Side-chain swaps in a minibinder against an ATP-binding cassette protein

The target is an ATP-binding cassette domain-containing protein from Erysipelothrix.

Target sequence: MKVEKLTKLYKNNRGIKDISFEIGEGEILAVLGVNGSGKSTLFKTITGLIRQDSGEIFATEIGYIPENRSLYKDITVKEHLELYARLHGMEFGDIELNIEYWMNYLEIGMYLNSKIMTLSKGNQQKVQILCGLIHDPQTIIMDEPLSGLDIHNMRLIKGLLRKLSKSGKSILISSHQYEEVEEVSDYILILKDGVMKKYGSLNDLKIQAGITYFIVEKEQYYDIKHLGLDYKFVEDKVYVIIHDKNTLIKVLPPLIEKRFVEKIVIDSVSLKEMVEMTYEDAY

Starting binder sequence: SEPENFLENLEIHARQGLKANRQKFNALKGILSDAEKEAYRKKDQRMIDFYKEARKRLIELEAQH

The two are predicted to dock like this:
Amino acid sequence: MKVEKLTKLYKNNRGIKDISFEIGEGEILAVLGVNGSGKSTLFKTITGLIRQDSGEIFATEIGYIPENRSLYKDITVKEHLELYARLHGMEFGDIELNIEYWMNYLEIGMYLNSKIMTLSKGNQQKVQILCGLIHDPQTIIMDEPLSGLDIHNMRLIKGLLRKLSKSGKSILISSHQYEEVEEVSDYILILKDGVMKKYGSLNDLKIQAGITYFIVEKEQYYDIKHLGLDYKFVEDKVYVIIHDKNTLIKVLPPLIEKRFVEKIVIDSVSLKEMVEMTYEDAY
Amino acid sequence: SEPENFLENLEIHARQGLKANRQKFNALKGILSDAEKEAYRKKDQRMIDFYKEARKRLIELEAQH
Repeated sequence: MKVEKLTKLYKNNRGIKDISFEIGEGEILAVLGVNGSGKSTLFKTITGLIRQDSGEIFATEIGYIPENRSLYKDITVKEHLELYARLHGMEFGDIELNIEYWMNYLEIGMYLNSKIMTLSKGNQQKVQILCGLIHDPQTIIMDEPLSGLDIHNMRLIKGLLRKLSKSGKSILISSHQYEEVEEVSDYILILKDGVMKKYGSLNDLKIQAGITYFIVEKEQYYDIKHLGLDYKFVEDKVYVIIHDKNTLIKVLPPLIEKRFVEKIVIDSVSLKEMVEMTYEDAY
Repeated sequence: SEPENFLENLEIHARQGLKANRQKFNALKGILSDAEKEAYRKKDQRMIDFYKEARKRLIELEAQH
């Protein structure tokens, strides 16, 4: 999938301007930003729901999974899948094995003949995913696929994304679940006010940020606080900024000598922090 | 609302068919009409209403084009 100089502007200056990116086979791109950043306009233009002002979209078969509930409540799961199969010129028999596989994976196989209104919201979301996948699309677009999930269903959907990626699909997701997105995404696009602010592989963006932390418990900080270190508090932890290896040479001996060291954490800037920095323009 | 969200998602799926082949779009209208007739024959009011709404939306999309 490829998007070149895609522009769609409304009279109120909302929309997207000059958006360009690629998603190769087997790659996952996460589009990040607040509500009103242009994510909805981007997805509506790519799916063809709205017409762009300029730019080009190079995608073949698209599967779209919306965030909002988009199922007819008094119809069964099977009846929905039959409708969407027919919309793509397919019969249910053509998709049955693939649907059975995904329904079993998503733990909803027992609900095939159940009306949508009888399903939990989480199970309705899984059915929406199936509806977007029934025609075996090469390009898959998911709007907030990780939102509102419990831990178990979060693992299932992340596993789904990895399986689709492994099968060679090009995957575009939106999310504000930055920690979960960080685990599954190959590439990141940060949108602000309809404009690309950051774009690249997750690893390259972390390297370009150039921020590394030494993370300690609040209690452990008392052993090193006299060293005049640059730090911040996050929850019950202290994030000590590593400027160079001299920071580590200062920090490690006091911690090792005074306490049994159970866990040492050195980590790069998180995706969440990169998004916050981009929006605050303070860094 | 859920009915509006269903119709929006239906439009996205139908536009994939229209983009790929206009002949397929016309065939989709026929397929949904045949499914509605089958639902009438079976006296299944739920399926009649479901296919009727889907076909109505496809006709509206065609009129906008």

All structures and binding changes described here are computational predictions, not experimental observations.

The first mutant combines Phe6→Leu and Glu11→Arg in the binder's first helix. The starting design cannot be placed reliably on the target, so what the old residues touch is unknown. With both swaps in place, the target is predicted to be engaged less well. The mutant's placement is also uncertain, so contacts offer no explanation, and the starting design remains the current lead.

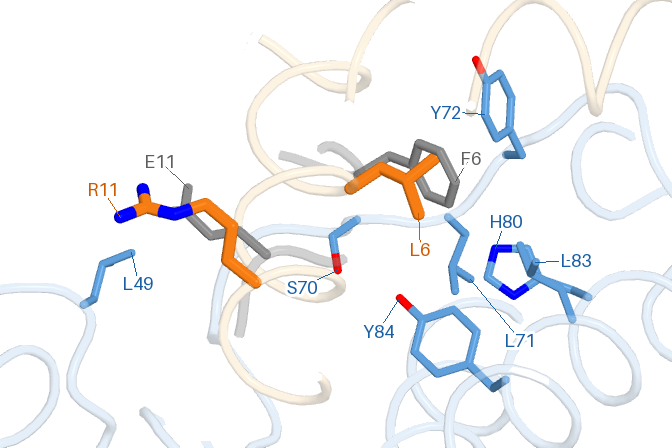
Phe6→Leu and Glu11→Arg near target Leu49, Tyr72 and Leu83, with old side chains gray, new ones orange and target residues blue. The close-ups each come from a single predicted structure, whose polar contacts are dashed; the description keeps to bonds found in a majority of the models.

The next mutant pairs Glu11→Asp with Arg15→Ile, again in the first helix and without reliable earlier contacts. Predicted binding after these swaps is far better than that of the current lead, and both are kept. The binder now has a defined position, with Ile15 against target Gly48 and Asp11 grazing target Leu49. A compact nonpolar side chain may suit this loop better than a long charged one, but neither swap can be credited alone.

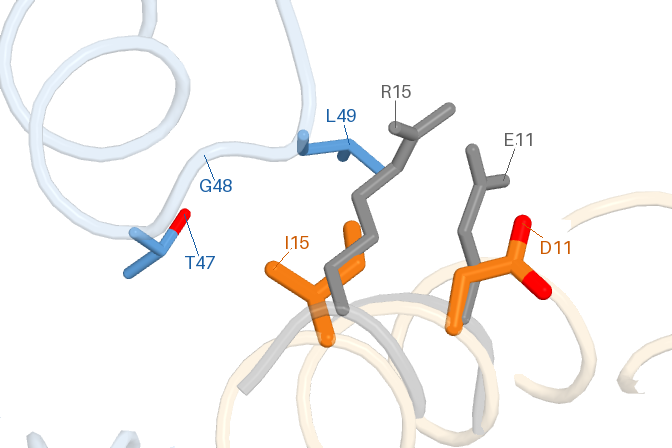
Glu11→Asp and Arg15→Ile beside target Thr47, Gly48 and Leu49.

Leu10→Met changes a first-helix residue that rests on Leu83 and Leu87 of a target helix. The expected effect on affinity is strongly detrimental, so leucine stays. Met10 only brushes target Tyr84 and Leu87. Binder Met47 gains target Ile75, but binder Phe50 and Ala54 lose target His80 and Leu83, respectively. Branched leucine probably fills this hydrophobic patch in a way that slender, flexible methionine cannot.

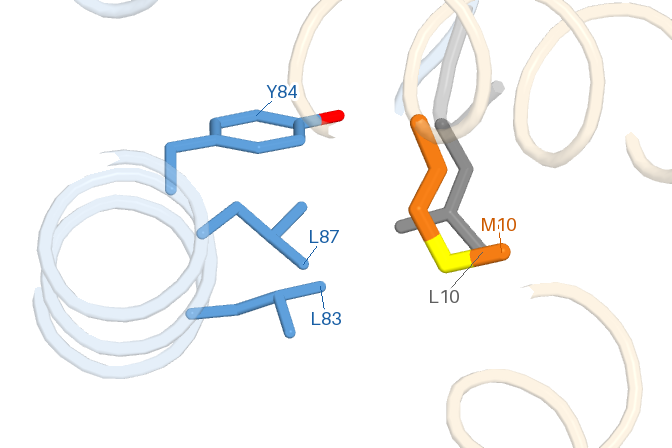
Leu10→Met with target Leu83, Tyr84 and Leu87.

Gln16→Leu replaces a first-helix glutamine that hydrogen-bonds to the backbone of target Thr47 and Ile62 and also lies against Ile62. The computed call is much weaker binding, and the swap is dropped. Leu16 touches target Thr47 without those bonds, and binder Phe50 and Ala54 again lose their contacts. The target's backbone here likely needs a polar partner, which leucine cannot be.

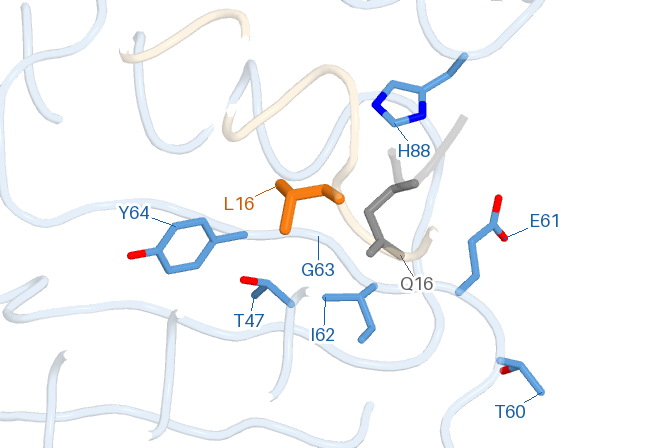
Gln16→Leu among target Thr47, Ile62, Tyr64 and His88.

In the binder's second helix, Glu53→Lys reverses the charge of a residue that just reaches target Tyr72. With this swap, the modelled binder appears to hold the target about as tightly as before, and the current lead is unchanged. Lys53 leans on Tyr72 and hydrogen-bonds to it. The cost of immobilizing a flexible, well-hydrated side chain may cancel that gain.

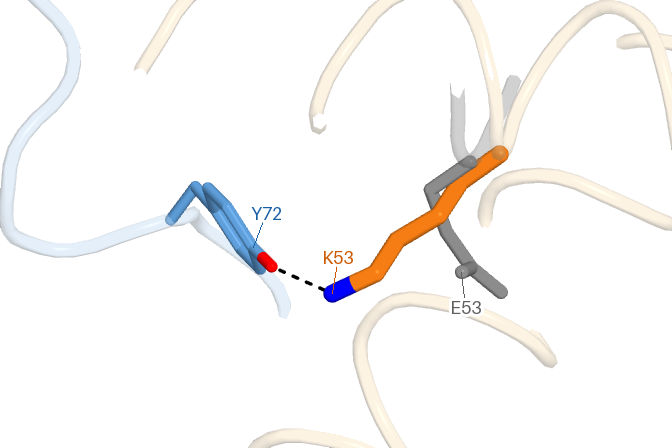
Glu53→Lys next to target Tyr72.

Glu8→Arg alters a first-helix residue that forms a salt bridge with target Lys44 and contacts target Leu49. The modelled complex suggests that the swap loosens binding, so it is not kept. Arg8 still meets Leu49, but the salt bridge is gone. The likely cause is that a positive charge now sits near Lys44, where there had been an attraction.

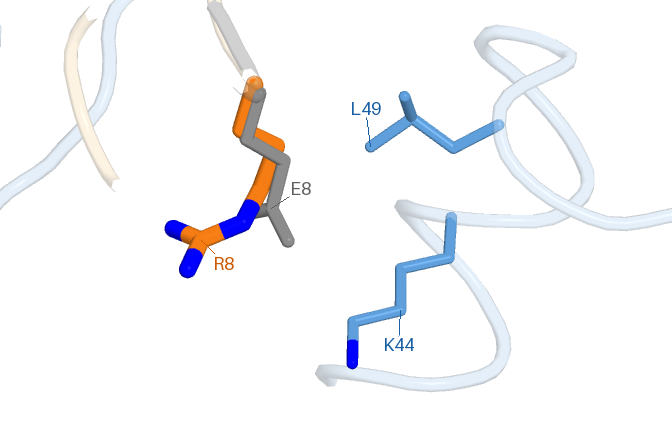
Glu8→Arg with target Lys44 and Leu49.

Ala63→Lys falls near the end of the second helix, where alanine has no lasting contact with the target. With lysine in place, the target is predicted to be engaged better, and this mutant becomes the current lead. Lys63 finds no stable partner either, so contacts do not explain the gain. Positive charge near a helix's C-terminus can stabilize it, which is one possibility.

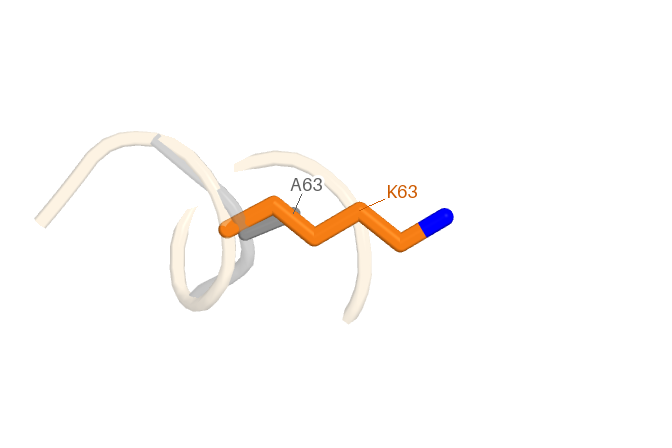
Ala63→Lys, with no target residue close enough to draw.

Gln16→Ile returns to the binder glutamine that bonds to the backbone of target Thr47 and Ile62. Computed binding after the swap is far worse than that of the current lead, which keeps Gln16. Ile16 sits against target Ile62 and His88 but makes no hydrogen bonds. Binder Phe6 and Ile15 gain nonpolar contacts, while binder Lys24 loses target Gly89 and binder Ala54 loses target Leu83. As with leucine, hydrophobic contact seems a poor substitute for the amide's bonds.

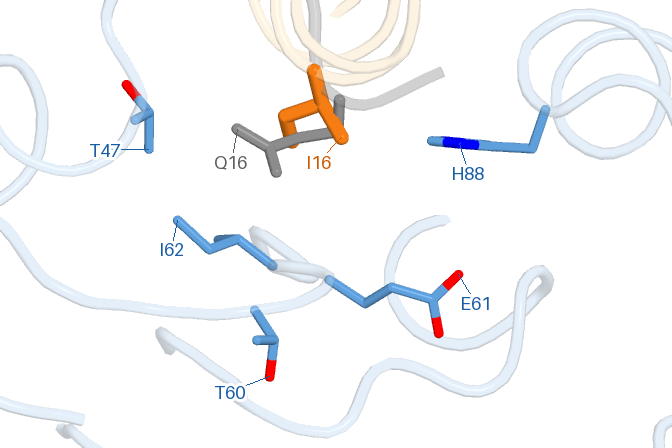
Gln16→Ile among target Thr47, Ile62 and His88.

Leu10→Met now comes together with Leu28→Asn. Both leucines belong to the first helix, with Leu10 touching target Leu83 and Leu87, and Leu28 touching target Arg86 and Leu87. The predicted effect on affinity is severely detrimental, and neither swap is retained. Asn28 hydrogen-bonds to the Arg86 backbone, Met10 merely skims its patch, and binder Phe50 and Ala54 lose their contacts. Leu10→Met alone produces a similar loss, so the contribution of Asn28 is unclear.

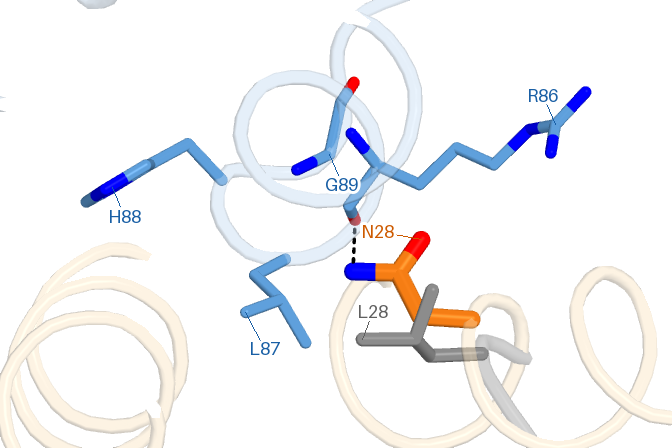
Leu28→Asn beside target Arg86, Leu87, His88 and Gly89.

Ala39→Lys changes a second-helix residue with no persistent target contact. The computed call is improved binding, and the swap joins the current lead. Lys39 has no steady partner, but the binder shifts on the target. Its Phe6 gains target Leu71, and its Asn5 and His13 form hydrogen bonds involving backbone with target Ser70 and Tyr64, respectively. Contacts with target Arg69 and Lys73 are lost. The new position may account for the gain, though how lysine brings it about is unclear.

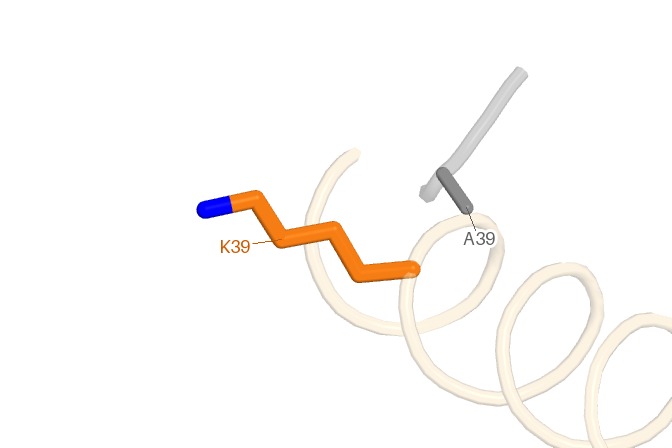
Ala39→Lys, with the old binder overlaid on the new pose and no target residue near enough to draw.

The next mutant carries Gln16→Glu and Lys19→Ile in the first helix. Gln16 now bonds to the backbone of target Thr47 and nestles against Thr47 and Ile62, while Lys19 lightly touches target Ala59. With these swaps, the modelled binder appears to bind far less tightly, and both are discarded. It can no longer be placed with confidence. Glutamate lacks glutamine's hydrogen-bond donor, which fits the other losses at this position, but Ile19 may share the blame.

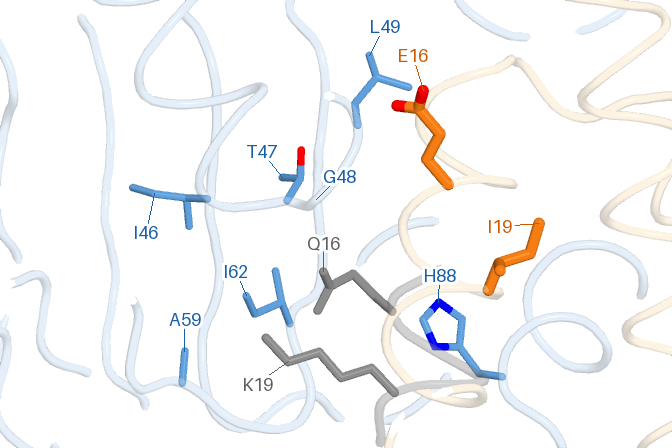
Gln16→Glu and Lys19→Ile overlaid on the earlier design's pose, near target Thr47, Ala59 and Ile62.

Glu62→Asp shortens a second-helix side chain that grazes target Tyr72. The modelled complex suggests essentially no change in binding, so Glu62 stays. Asp62 makes the same marginal contact. With the charge preserved and little packing at stake, length probably matters little here.

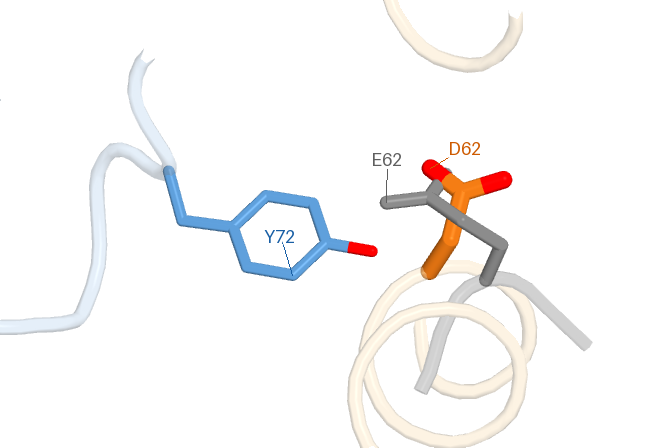
Glu62→Asp next to target Tyr72.

Pro3→Phe sits at the start of the first helix, where proline makes no sustained target contact. With phenylalanine in place, the target is predicted to be engaged better, making this the current lead. Phe3 lies against target Tyr72, and this pairing of aromatic rings plausibly supplies the gain. Other contacts adjust too: binder Gln16 regains its bond to the target Ile62 backbone and binder His13 meets target Leu87, while hydrogen bonds to target Tyr64, Ser70 and Tyr84 disappear.

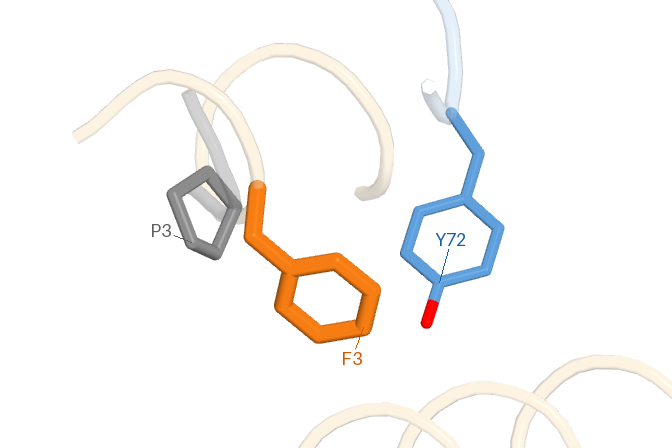
Pro3→Phe next to target Tyr72.

Asn9→Met replaces a first-helix residue resting on target Pro66 and Ser70. The computed call is roughly unchanged binding, and the swap is not adopted. Met9 keeps Pro66 and trades Ser70 for target Tyr64. Binder Asn5 gains a bond to the target Arg69 backbone, while binder Leu61 and Glu62 let go of target Tyr72. These gains and losses seem to balance.

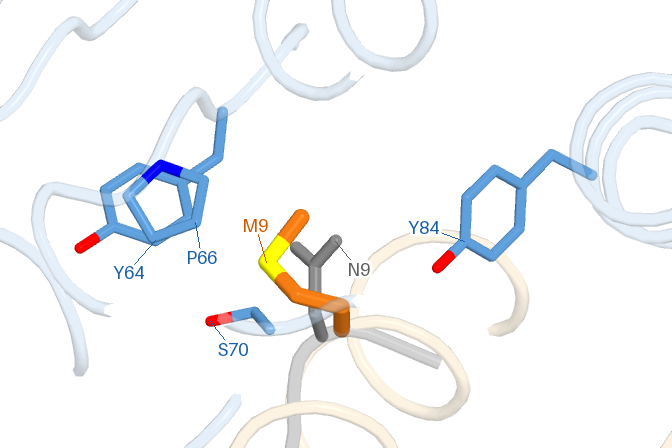
Asn9→Met among target Tyr64, Pro66, Ser70 and Tyr84.

Glu8→His revisits a first-helix residue that still touches target Leu49 but no longer forms a salt bridge with target Lys44. With this swap, the binder is expected to bind about as tightly as the current lead, which stays as it is. His8 preserves the Leu49 contact. There is now no salt bridge to lose, and mostly neutral histidine probably avoids the repulsion that arginine would meet.

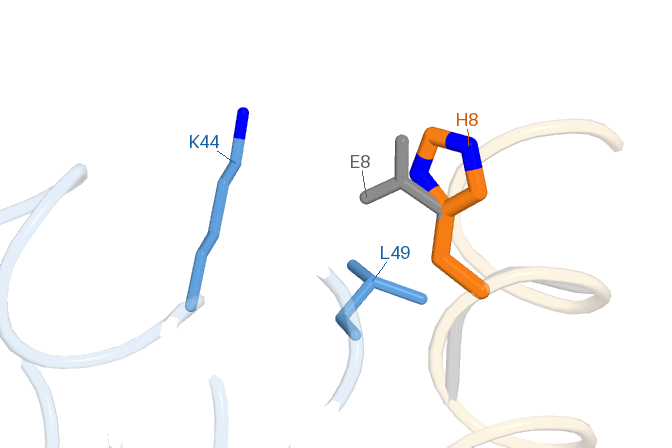
Glu8→His with target Lys44 and Leu49.

The best design overall carries Pro3→Phe, Glu11→Asp, Arg15→Ile, Ala39→Lys and Ala63→Lys. It is predicted to bind far better than the starting design, through a confidently modelled interface.

Final binder sequence: SEFENFLENLDIHAIQGLKANRQKFNALKGILSDAEKEKYRKKDQRMIDFYKEARKRLIELEKQH

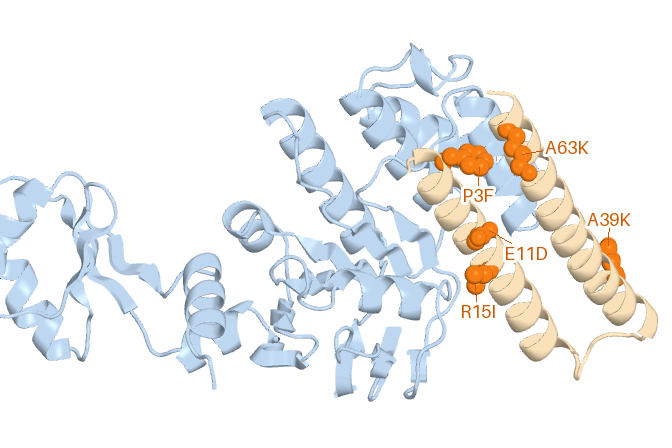
The whole final complex, with the target pale blue, the binder pale orange and side chains that differ from the start as orange spheres.

The predictions favor a binder whose first helix carries most of the interface, combining nonpolar packing with hydrogen bonds to the target's backbone. They favor an aromatic ring at binder position 3 against target Tyr72, leucine at 10 against target Leu83 and Leu87, and glutamine at 16 to bond with the backbone of target Thr47 and Ile62. Binder Asp11 and Ile15 are favored as a pair, with Ile15 on target Gly48.

In the final model, binder Phe6 spans target Ser70 to Tyr72 and Leu83, and binder His13 meets target Tyr84, Leu87 and His88. From the second helix, Met47, Phe50 and Tyr51 add large side chains around target Leu83 to Gly89, while Leu58 and Leu61 flank target Tyr72. No single swap tests these residues. Lysines at binder positions 39 and 63 improve predicted binding without steady contacts of their own.

The predictions argue against methionine at binder position 10, aliphatic side chains at 16 and, less certainly, glutamate there. They also disfavor arginine at 8, near target Lys44. Histidine at 8, methionine at 9, lysine at 53 and aspartate at 62 are tolerated but bring no expected gain, even where they make a new contact.